Antibody Fv designs against an ArsR family regulator

Target, an ArsR family transcriptional regulator from the TACK group: MGFLAQWMPVPLEEIIVDLLRRRGGVVKDRELLTMLKAMLGDVSQRELIKALLKLELHDVVRVSNIKKNLRSVTLVKQEGG

Starting antibody Fv: VH: QVQLQESGPGLVEPSGTLSLTCAVSGGSISSINWWTWVRQTPGTGLEWIGEIQRSGITFYNPSLKSRVTISVDKSKNQFSLKLSSVIAADTAAYYCARFLLLLQGFDYWGQGTLVTVSS VL: DIQMTQSPSSLSASVGDRVSITCRASQNINSYLNWYQQKPGKAPKLLINAANNLQSGVPSRVSGSGSGTDFTLTISSLQSEDFATYYCQQSLRLPLTFGQGTKVEIK

Predicted structure:
């Protein structure tokens, strides 16, 4: 059980974006799921796909199929200035 | 209230290994964030060394990657830094800090400990 | 690596003065920019995250602005507790990098 300061929820989408940034902007979904399970415990493929769909809908990531049941997740870099 | 405190030898011989521990109190090392080492010199300023997450996932500054190991001990609520093959340029104040995802920033820092590489 | 360059390196000011410190990133970091205050013998203290979000307990005379590559920390009416060194830091990409610091000294 966490202490009170650790009780604030961090949405799965925020954790995914953080990991993408730390991995240089591109990660395979299988590897991403492995990292998420290590960090959070019981995270399912279904939960990951749902979060990725939300992120893609908001133009935060791009999901590309590599082959059956393997996807590449790319952080979409915003154009500045 | 989370508090961080560095400990370890303040003097290290050239080519030896710098070894520090950060004790976390008022919070859990198992919380979801990045437990980080940062060092500071008057000449080079603040330099991010690397970070570790409760699961053992680590990321290191490429400039130090070959010499650096960060580890976590959940049972002691601590994380540690080892920097091998030290040289005079590794003399610095060493801080541990917590990088909180929601703030995307370092919200708690230890007081820092000076480590001198003497020759 | 994303290089962070602050200016000026130091400045002298009196209580009540308005001071501004700039920070330039070598590439676009959107708003992933933090400001820290550090007093002698102490660790840095987070003042501002995400370019302009003031942390709890930081007085409203402190503000941040900018996005992309150019950022500014402003103290609108300097108080005695504001004499310190200020650092910017980008949080977009690893390695996380800091500006070289700006020392604000009493005139």
């Amino acid at each position: 059980m966490g202490f009170l300061a650790q009780w604030m929820p961090v949405p799965l989408e925020e954790i995914i974006v953080d990991l993408l940034r730390r991995r240089g902007g591109v990660v395979k979904d299988r590897e991403l799921l492995t990292m998420l399970k290590a960090m959070l415990g019981d995270v399912s493929q279904r939960e990951l796909i749902k979060a990725l769909l939300k992120l893609e809908l908001h133009d935060v990531v791009r999901v590309s199929n590599i082959k059956k049941n393997l996807r590449s997740v790319t952080l979409v870099k915003q154009e500045g200035g | 209230q989370v508090q961080l405190q560095e400990s370890g030898p303040g003097l290290v011989e050239p080519s030896g290994t710098l070894s520090l521990t950060c004790a976390v109190s008022g919070g859990s090392i198992s919380s979801i964030n990045w437990w980080t080492w940062v060092r500071q010199t008057p000449g080079t300023g603040l330099e991010w060394i690397g970070e570790i997450q409760r699961s053992g996932i680590t990321f290191y500054n490429p400039s130090l990657k070959s010499r650096v190991t960060i580890s976590v001990d959940k049972s002691k609520n601590q994380f540690s830094l080892k920097l091998s093959s030290v040289i005079a340029a590794d003399t610095a104040a060493y801080y541990c800090a917590r990088f909180l995802l929601l703030l995307q920033g370092f919200d708690y820092w230890g007081q820092g400990t000076l480590v001198t590489v003497s020759s | 690596d994303i290089q962070m360059t602050q200016s000026p390196s130091s400045l002298s000011a009196s209580v009540g003065d308005r001071v501004s410190i700039t920070c330039r990133a070598s590439q676009n970091i959107n708003s992933y920019l933090n400001w820290y205050q550090q007093k002698p013998g102490k660790a840095p203290k987070l003042l501002i995250n995400a370019a302009n979000n003031l942390q709890s307990g930081v007085p409203s005379r402190v503000s941040g602005s900018g996005s992309g590559t150019d950022f500014t920390l402003t103290i609108s009416s300097l108080q005695s507790e504001d004499f310190a060194t200020y650092y910017c830091q980008q949080s977009l990409r690893l390695p996380l990098t800091f500006g070289q610091g700006t020392k604000v000294e009493i005139k």

The site centers on a target helix bearing D18, R21 and R22, beside a hydrophobic patch formed by M35, A38, M39 and L40. At the start, the heavy chain covers D18, R22 and the patch, and both antibody chains meet R21. All structures and binding outcomes here are computed predictions, with nothing measured. Numbering runs sequentially along each chain and follows no antibody scheme. Each design is built on the working design, the best so far, and compared with it.

1. Heavy-chain L101I changes a CDR-H3 leucine that rests against target D18. Predicted affinity increases, and this becomes the working design. The isoleucine keeps the D18 contact, while heavy-chain I32 newly reaches target I15. Branching closer to the backbone may settle the neighboring loops against the helix.

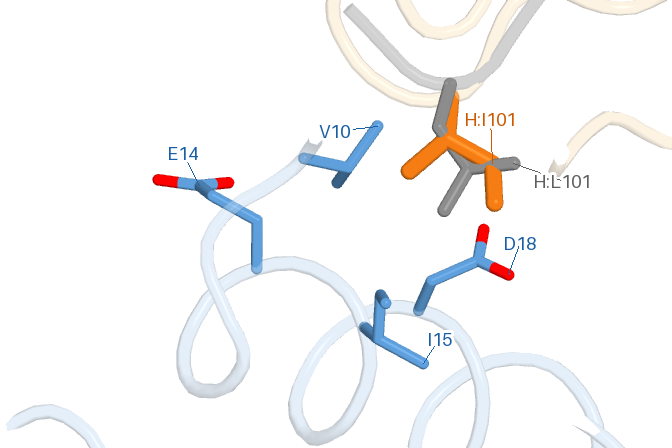
Heavy-chain L101I, with the old side chain in gray, the new one in orange, and target V10, E14, I15 and D18 in blue. Each close-up shows one of several predicted models, with close polar atoms joined by dashes; the discussion ignores those that don't recur across predictions.

2. Heavy-chain W34H replaces the CDR-H1 tryptophan that hydrogen-bonds to target D18 and lies against L19 and R22. The calculation strongly disfavors it, so W34 stays. The model finds no reliable placement for this variant. Histidine can also donate a hydrogen bond, but its smaller ring probably cannot reach D18 while filling the same space.

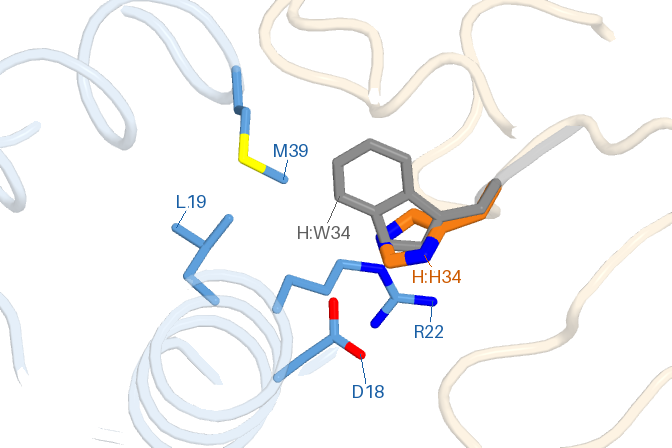
Heavy-chain W34H overlaid on the working design's pose, with target D18, L19, R22 and M39.

3. Heavy-chain S55I/F99M comes with light-chain S31E. S55 in CDR-H2 sits against target A38, F99 in CDR-H3 grazes D18 and R22, and light-chain S31 has no lasting contact. The result is a large predicted loss, and none is kept. The bound arrangement is uncertain. Crowding at A38 or removal of the aromatic ring could contribute, but the effects cannot be separated.

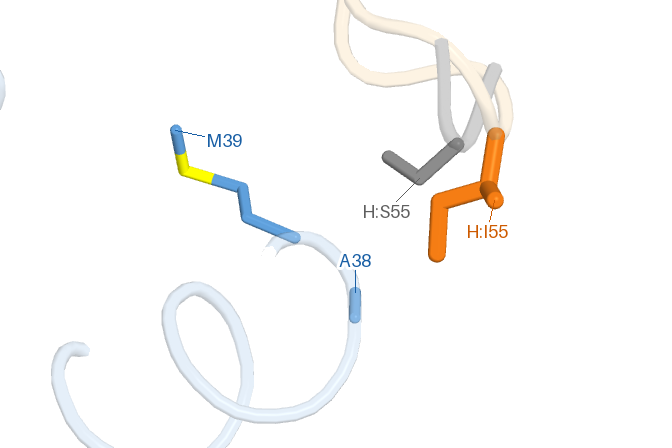
Heavy-chain S55I beside target A38 and M39.

4. Heavy-chain I29M changes a CDR-H1 residue with no consistent target contact, and light-chain R93F changes a CDR-L3 arginine touching target G24. The pair comes out ahead in the prediction and is carried forward. F93 contacts both G24 and R21, while M29 stays off the interface. Heavy-chain I32 trades target I15 and L40 for P9, and heavy-chain R54 loses its hydrogen bond to the M39 backbone. A neutral ring plausibly suits target R21 better than another positive charge, though I29M may also contribute.

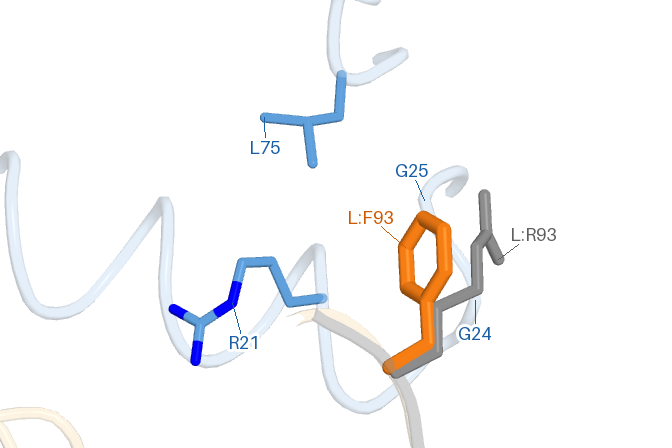
Light-chain R93F with target R21, G24, G25 and L75.

5. Heavy-chain W34L is combined with light-chain N30R/L94V. The tryptophan spans target D18, L19 and R22, while N30 touches Q78 and L94 touches R22. By the model, this design is far less likely to bind, and it is dropped. No dependable complex emerges. Leucine lacks both the broad ring and the hydrogen-bond donor, so W34L is the natural suspect given design 2, although the light-chain mutations may add to the loss.

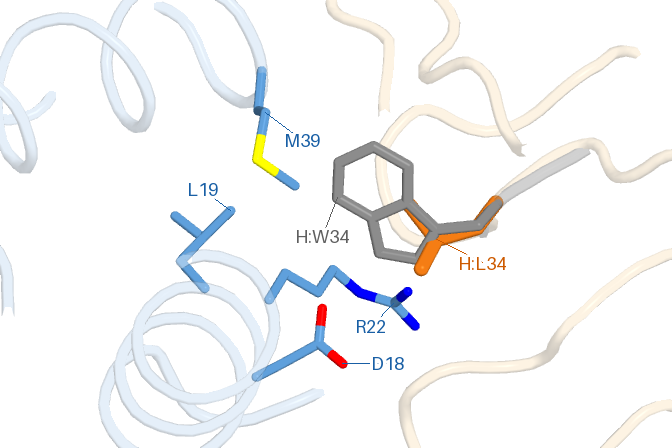
Heavy-chain W34L overlaid on the working design's pose, with target D18, L19, R22 and M39.

6. Heavy-chain S31V alters a serine that skims target M39 and L40, and light-chain N30S shortens the residue against Q78. Predicted affinity is essentially unchanged, and the working design stands. V31 settles against L40, but S30 hardly reaches Q78 and heavy-chain I32 leaves target P9. Small gains and losses may cancel.

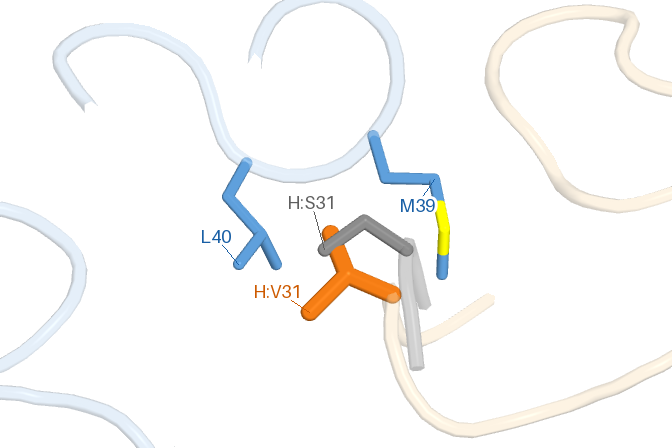
Heavy-chain S31V beside target M39 and L40.

7. Heavy-chain S31V/I32L/Q53H changes the serine near target M39 and L40, the isoleucine on P9 and V10, and the CDR-H2 glutamine on M39. The calculation favors the combination, and all three enter the working design. V31 meets L40, L32 shifts to P11 and I15, and H53 keeps M39. Heavy-chain W34, E51 and L102 also gain packing against target M39, R22 and E14, respectively. A closer fit over the hydrophobic surface is the likely explanation, but no single mutation can be credited.

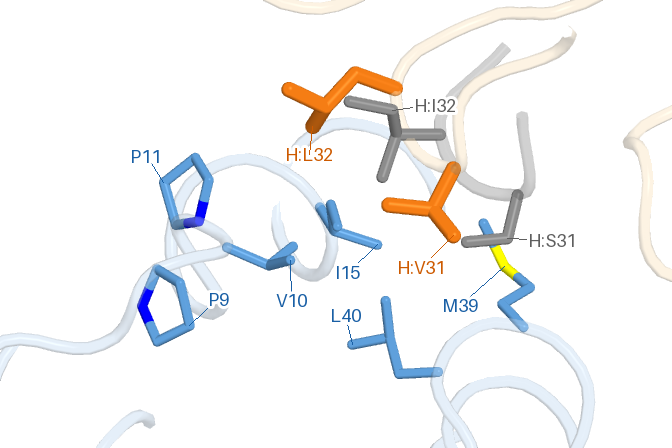
Heavy-chain S31V/I32L with target P9, V10, P11, I15, M39 and L40.

8. Heavy-chain S55G/F59P/L102I alters a serine now just brushing target A38 and M39, a CDR-H2 ring against R22 and R23, and a CDR-H3 leucine on E14. Predicted affinity decreases, and the mutations are discarded. P59 loses steady contact, G55 and I102 touch only lightly, and the packing that heavy-chain W34 and E51 gained in design 7 disappears. Uncovering the arginines probably costs something, and proline may also distort the backbone.

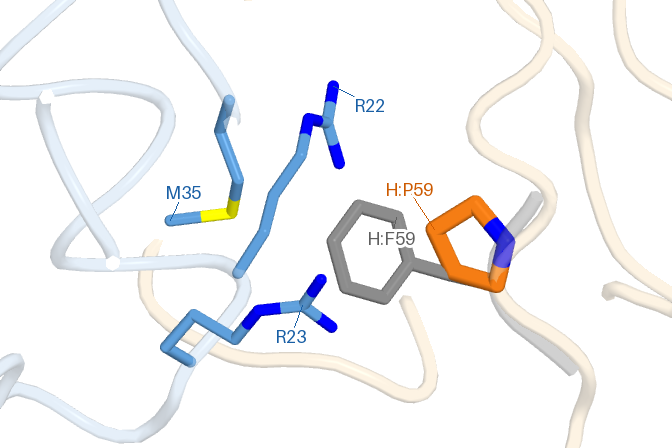
Heavy-chain F59P with target R22, R23 and M35.

9. Light-chain Y32V removes a CDR-L1 tyrosine that both hydrogen-bonds to target R21 and leans on it. The prediction is about level, so Y32 remains. Valine preserves the packing without the hydrogen bond, which suggests that this bond adds little.

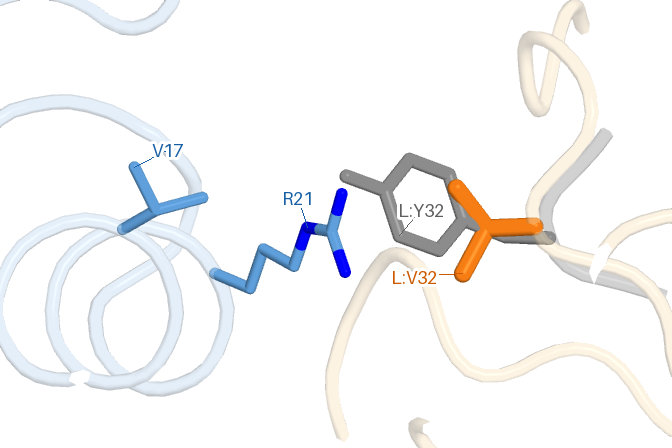
Light-chain Y32V beside target V17 and R21.

10. Heavy-chain E51N/F99L changes two neighbors of target R22: the CDR-H2 glutamate that forms a salt bridge with it and the phenylalanine that now lies against it. The design comes out far behind in the prediction and is set aside. Its position on the target is unresolved. Leaving an enclosed arginine without its countercharge is a plausible cause, although the ring is lost at the same time.

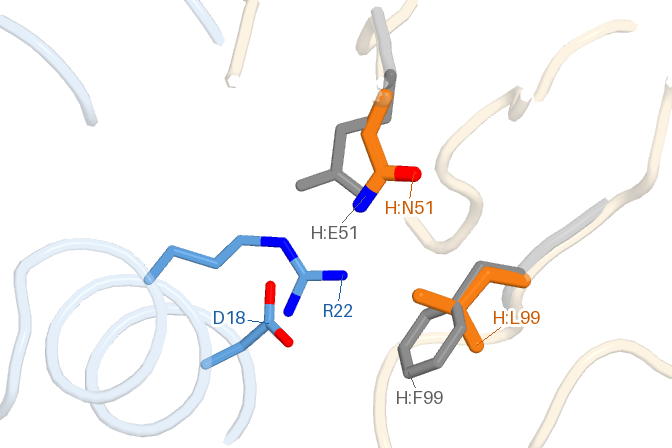
Heavy-chain E51N/F99L overlaid on the working design's pose, with target D18 and R22.

11. Heavy-chain F99L, at target R22, is joined by light-chain N28I/L92F. N28 grazes target K77, and L92 rests on R21. The calculation shows no clear preference, and nothing is adopted. L99 loosens its contact with R22, I28 reaches E79, and F92 spreads across R21, L75 and K77. Tolerance of F99L here points toward E51N as the main problem in design 10, unless the new light-chain contacts are masking a cost.

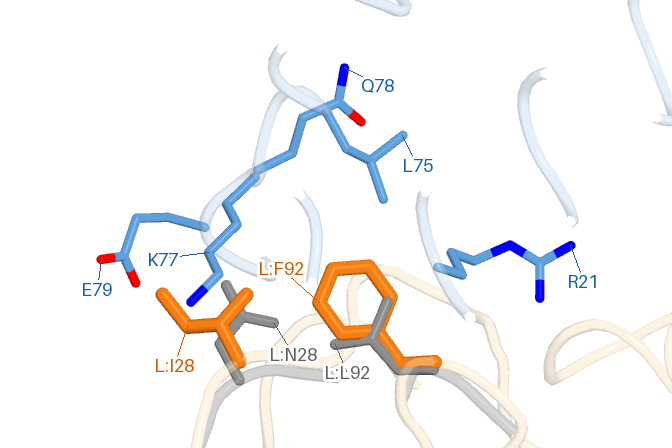
Light-chain N28I/L92F with target R21, L75, K77, Q78 and E79.

12. Heavy-chain W34H/I101Y replaces both the tryptophan contacting target D18, L19, R22 and M39 and the isoleucine on D18. Predicted affinity falls sharply, and the working design is retained. There is no trustworthy structure to read contacts from. W34H alone causes a large predicted loss, so this shows only that tyrosine at 101 does not rescue it.

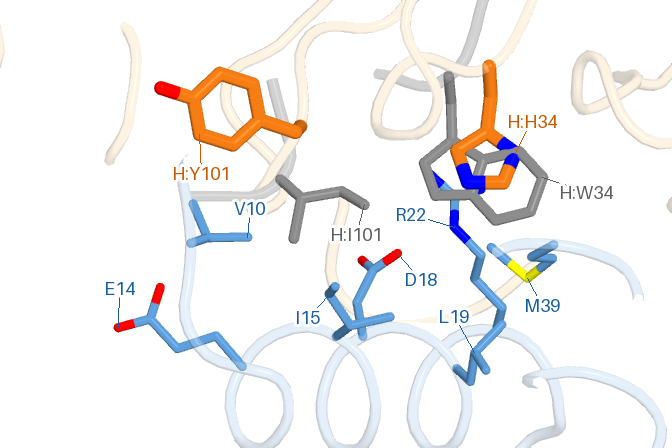
Heavy-chain W34H/I101Y among target residues including E14, D18, L19, R22 and M39.

13. Light-chain N30S/Y32K changes the asparagine that touches target Q78 and now hydrogen-bonds to its backbone, along with the tyrosine on R21. The model rates binding about equally likely, and neither is kept. S30 only skims Q78 and E79, while K32 lies against R21 despite their like charges. A new hydrogen bond from light-chain S31 to target E79 may compensate, or this edge may simply be permissive.

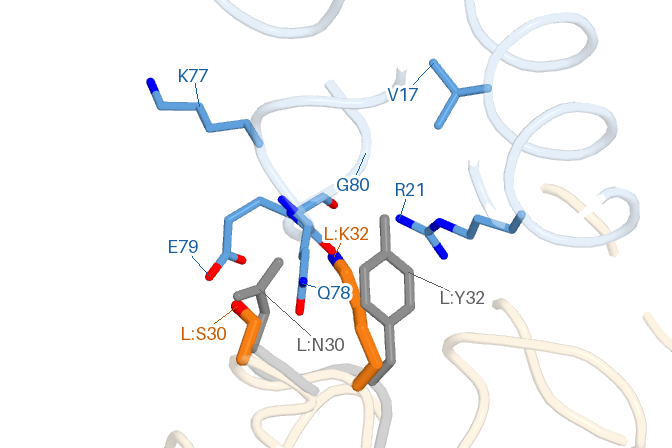
Light-chain N30S/Y32K with target V17, R21 and K77 through G80.

14. Heavy-chain L32N puts a polar side chain in place of the leucine on target P11 and I15. There is no appreciable predicted gain or loss, and L32 stays. Asparagine contacts V10 instead, suggesting that this position does not strictly need a hydrophobic residue.

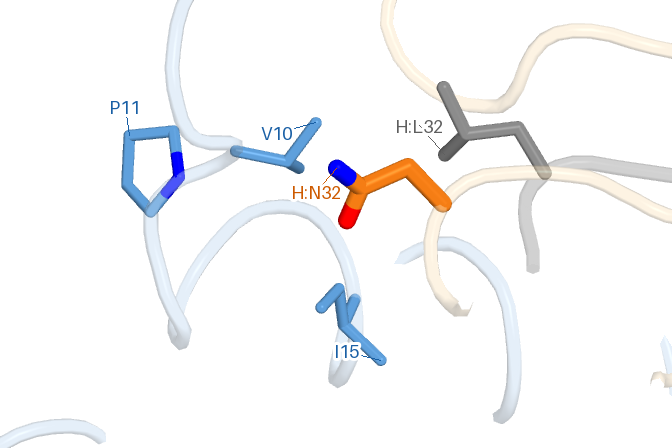
Heavy-chain L32N beside target V10, P11 and I15.

15. Light-chain N30K lengthens the residue that touches target Q78 and bonds to its backbone. Predicted affinity holds steady, and the mutation is not taken up. Lysine still touches Q78 but bonds to the V76 backbone, and heavy-chain E51 loses packing against target R22. One backbone bond seems to substitute for the other.

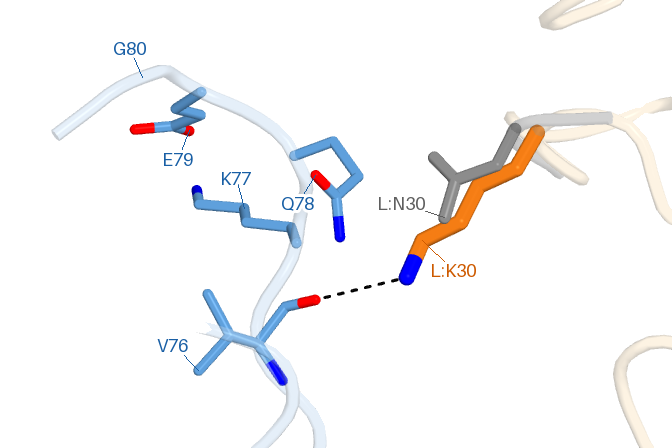
Light-chain N30K with target V76 through G80.

16. Light-chain S91N/L94V alters CDR-L3, where S91 lightly brushes target R21 and L94 rests on R22. The design ties in the prediction, leaving the working design in place. V94 keeps the R22 contact, the backbones of light-chain N91 and L92 hydrogen-bond to R21, and light-chain N28 bonds to the target Q78 backbone. These bonds may only repay the cost of displacing water from the polar groups.

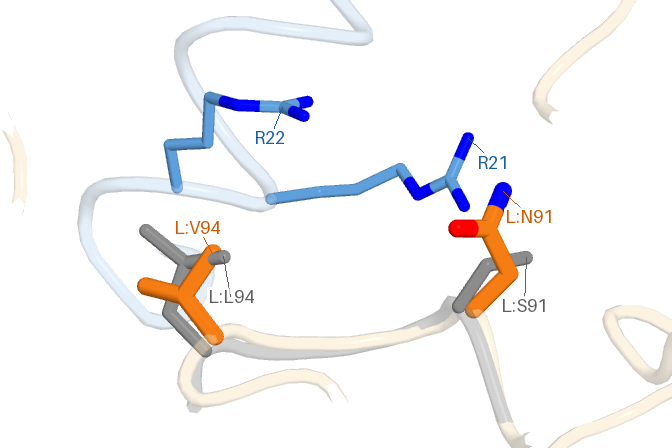
Light-chain S91N/L94V beside target R21 and R22.

17. Heavy-chain S55R accompanies light-chain Y32R/L92V. S55 grazes target A38 and M39, while Y32 and L92 both lie against R21, the tyrosine also forming a hydrogen bond. The calculation heavily disfavors the set, and it is rejected. R55 contacts A38 and M39 and bonds to the M39 backbone, but heavy-chain I57 loses target M35. R32 brings positive charge near R21 without packing against it, and V92 scarcely reaches it. Since lysine at light-chain 32 is tolerated in design 13, charge alone is an unlikely explanation. Repulsion combined with lost packing at R21 and M35 fits better.

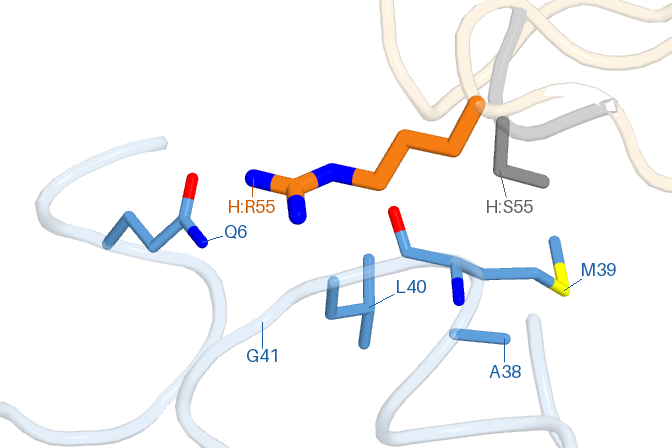
Heavy-chain S55R with target Q6, A38, M39, L40 and G41.

The best overall is design 7, which comes out far ahead of the start in the prediction and has a confidently modelled interface. It carries heavy-chain I29M/S31V/I32L/Q53H/L101I and light-chain R93F.

Final sequence: VH: QVQLQESGPGLVEPSGTLSLTCAVSGGSMSVLNWWTWVRQTPGTGLEWIGEIHRSGITFYNPSLKSRVTISVDKSKNQFSLKLSSVIAADTAAYYCARFLILLQGFDYWGQGTLVTVSS VL: DIQMTQSPSSLSASVGDRVSITCRASQNINSYLNWYQQKPGKAPKLLINAANNLQSGVPSRVSGSGSGTDFTLTISSLQSEDFATYYCQQSLFLPLTFGQGTKVEIK

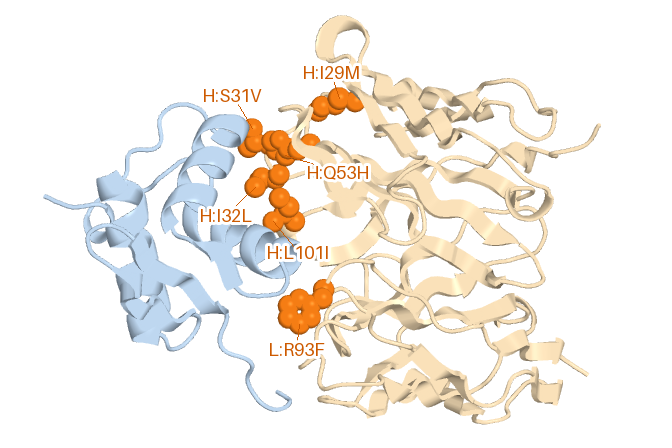
The final complex, with the target in pale blue, the antibody in pale orange, and side chains that differ from the start as orange spheres.

The predictions favor a binder that surrounds target D18, R21 and R22. Heavy-chain 34 has the clearest requirement: tryptophan, which offers a hydrogen bond to D18 and a broad surface for L19, R22 and M39. Around R22 they favor an acidic residue at heavy-chain 51 and an aromatic ring at 59, though both inferences rest on combined mutations. Isoleucine is preferred to leucine at heavy-chain 101, against D18. Heavy-chain Q104 hydrogen-bonds to D18 and R21, but its importance is untested.

Around target R21, the calculation favors nonpolar packing such as that from light-chain L92 and F93. For the target's hydrophobic surface, it favors heavy-chain V31, L32 and H53 as a group, with I57 covering M35 and M39. Heavy-chain 32 and light-chain 30 and 32 accept some quite different side chains, and extra light-chain hydrogen bonds bring no predicted gain. The changes to avoid, by the model, are shrinking heavy-chain W34, removing the countercharge or aromatic cover from target R22, and placing positive charge beside R21 while stripping away its packing.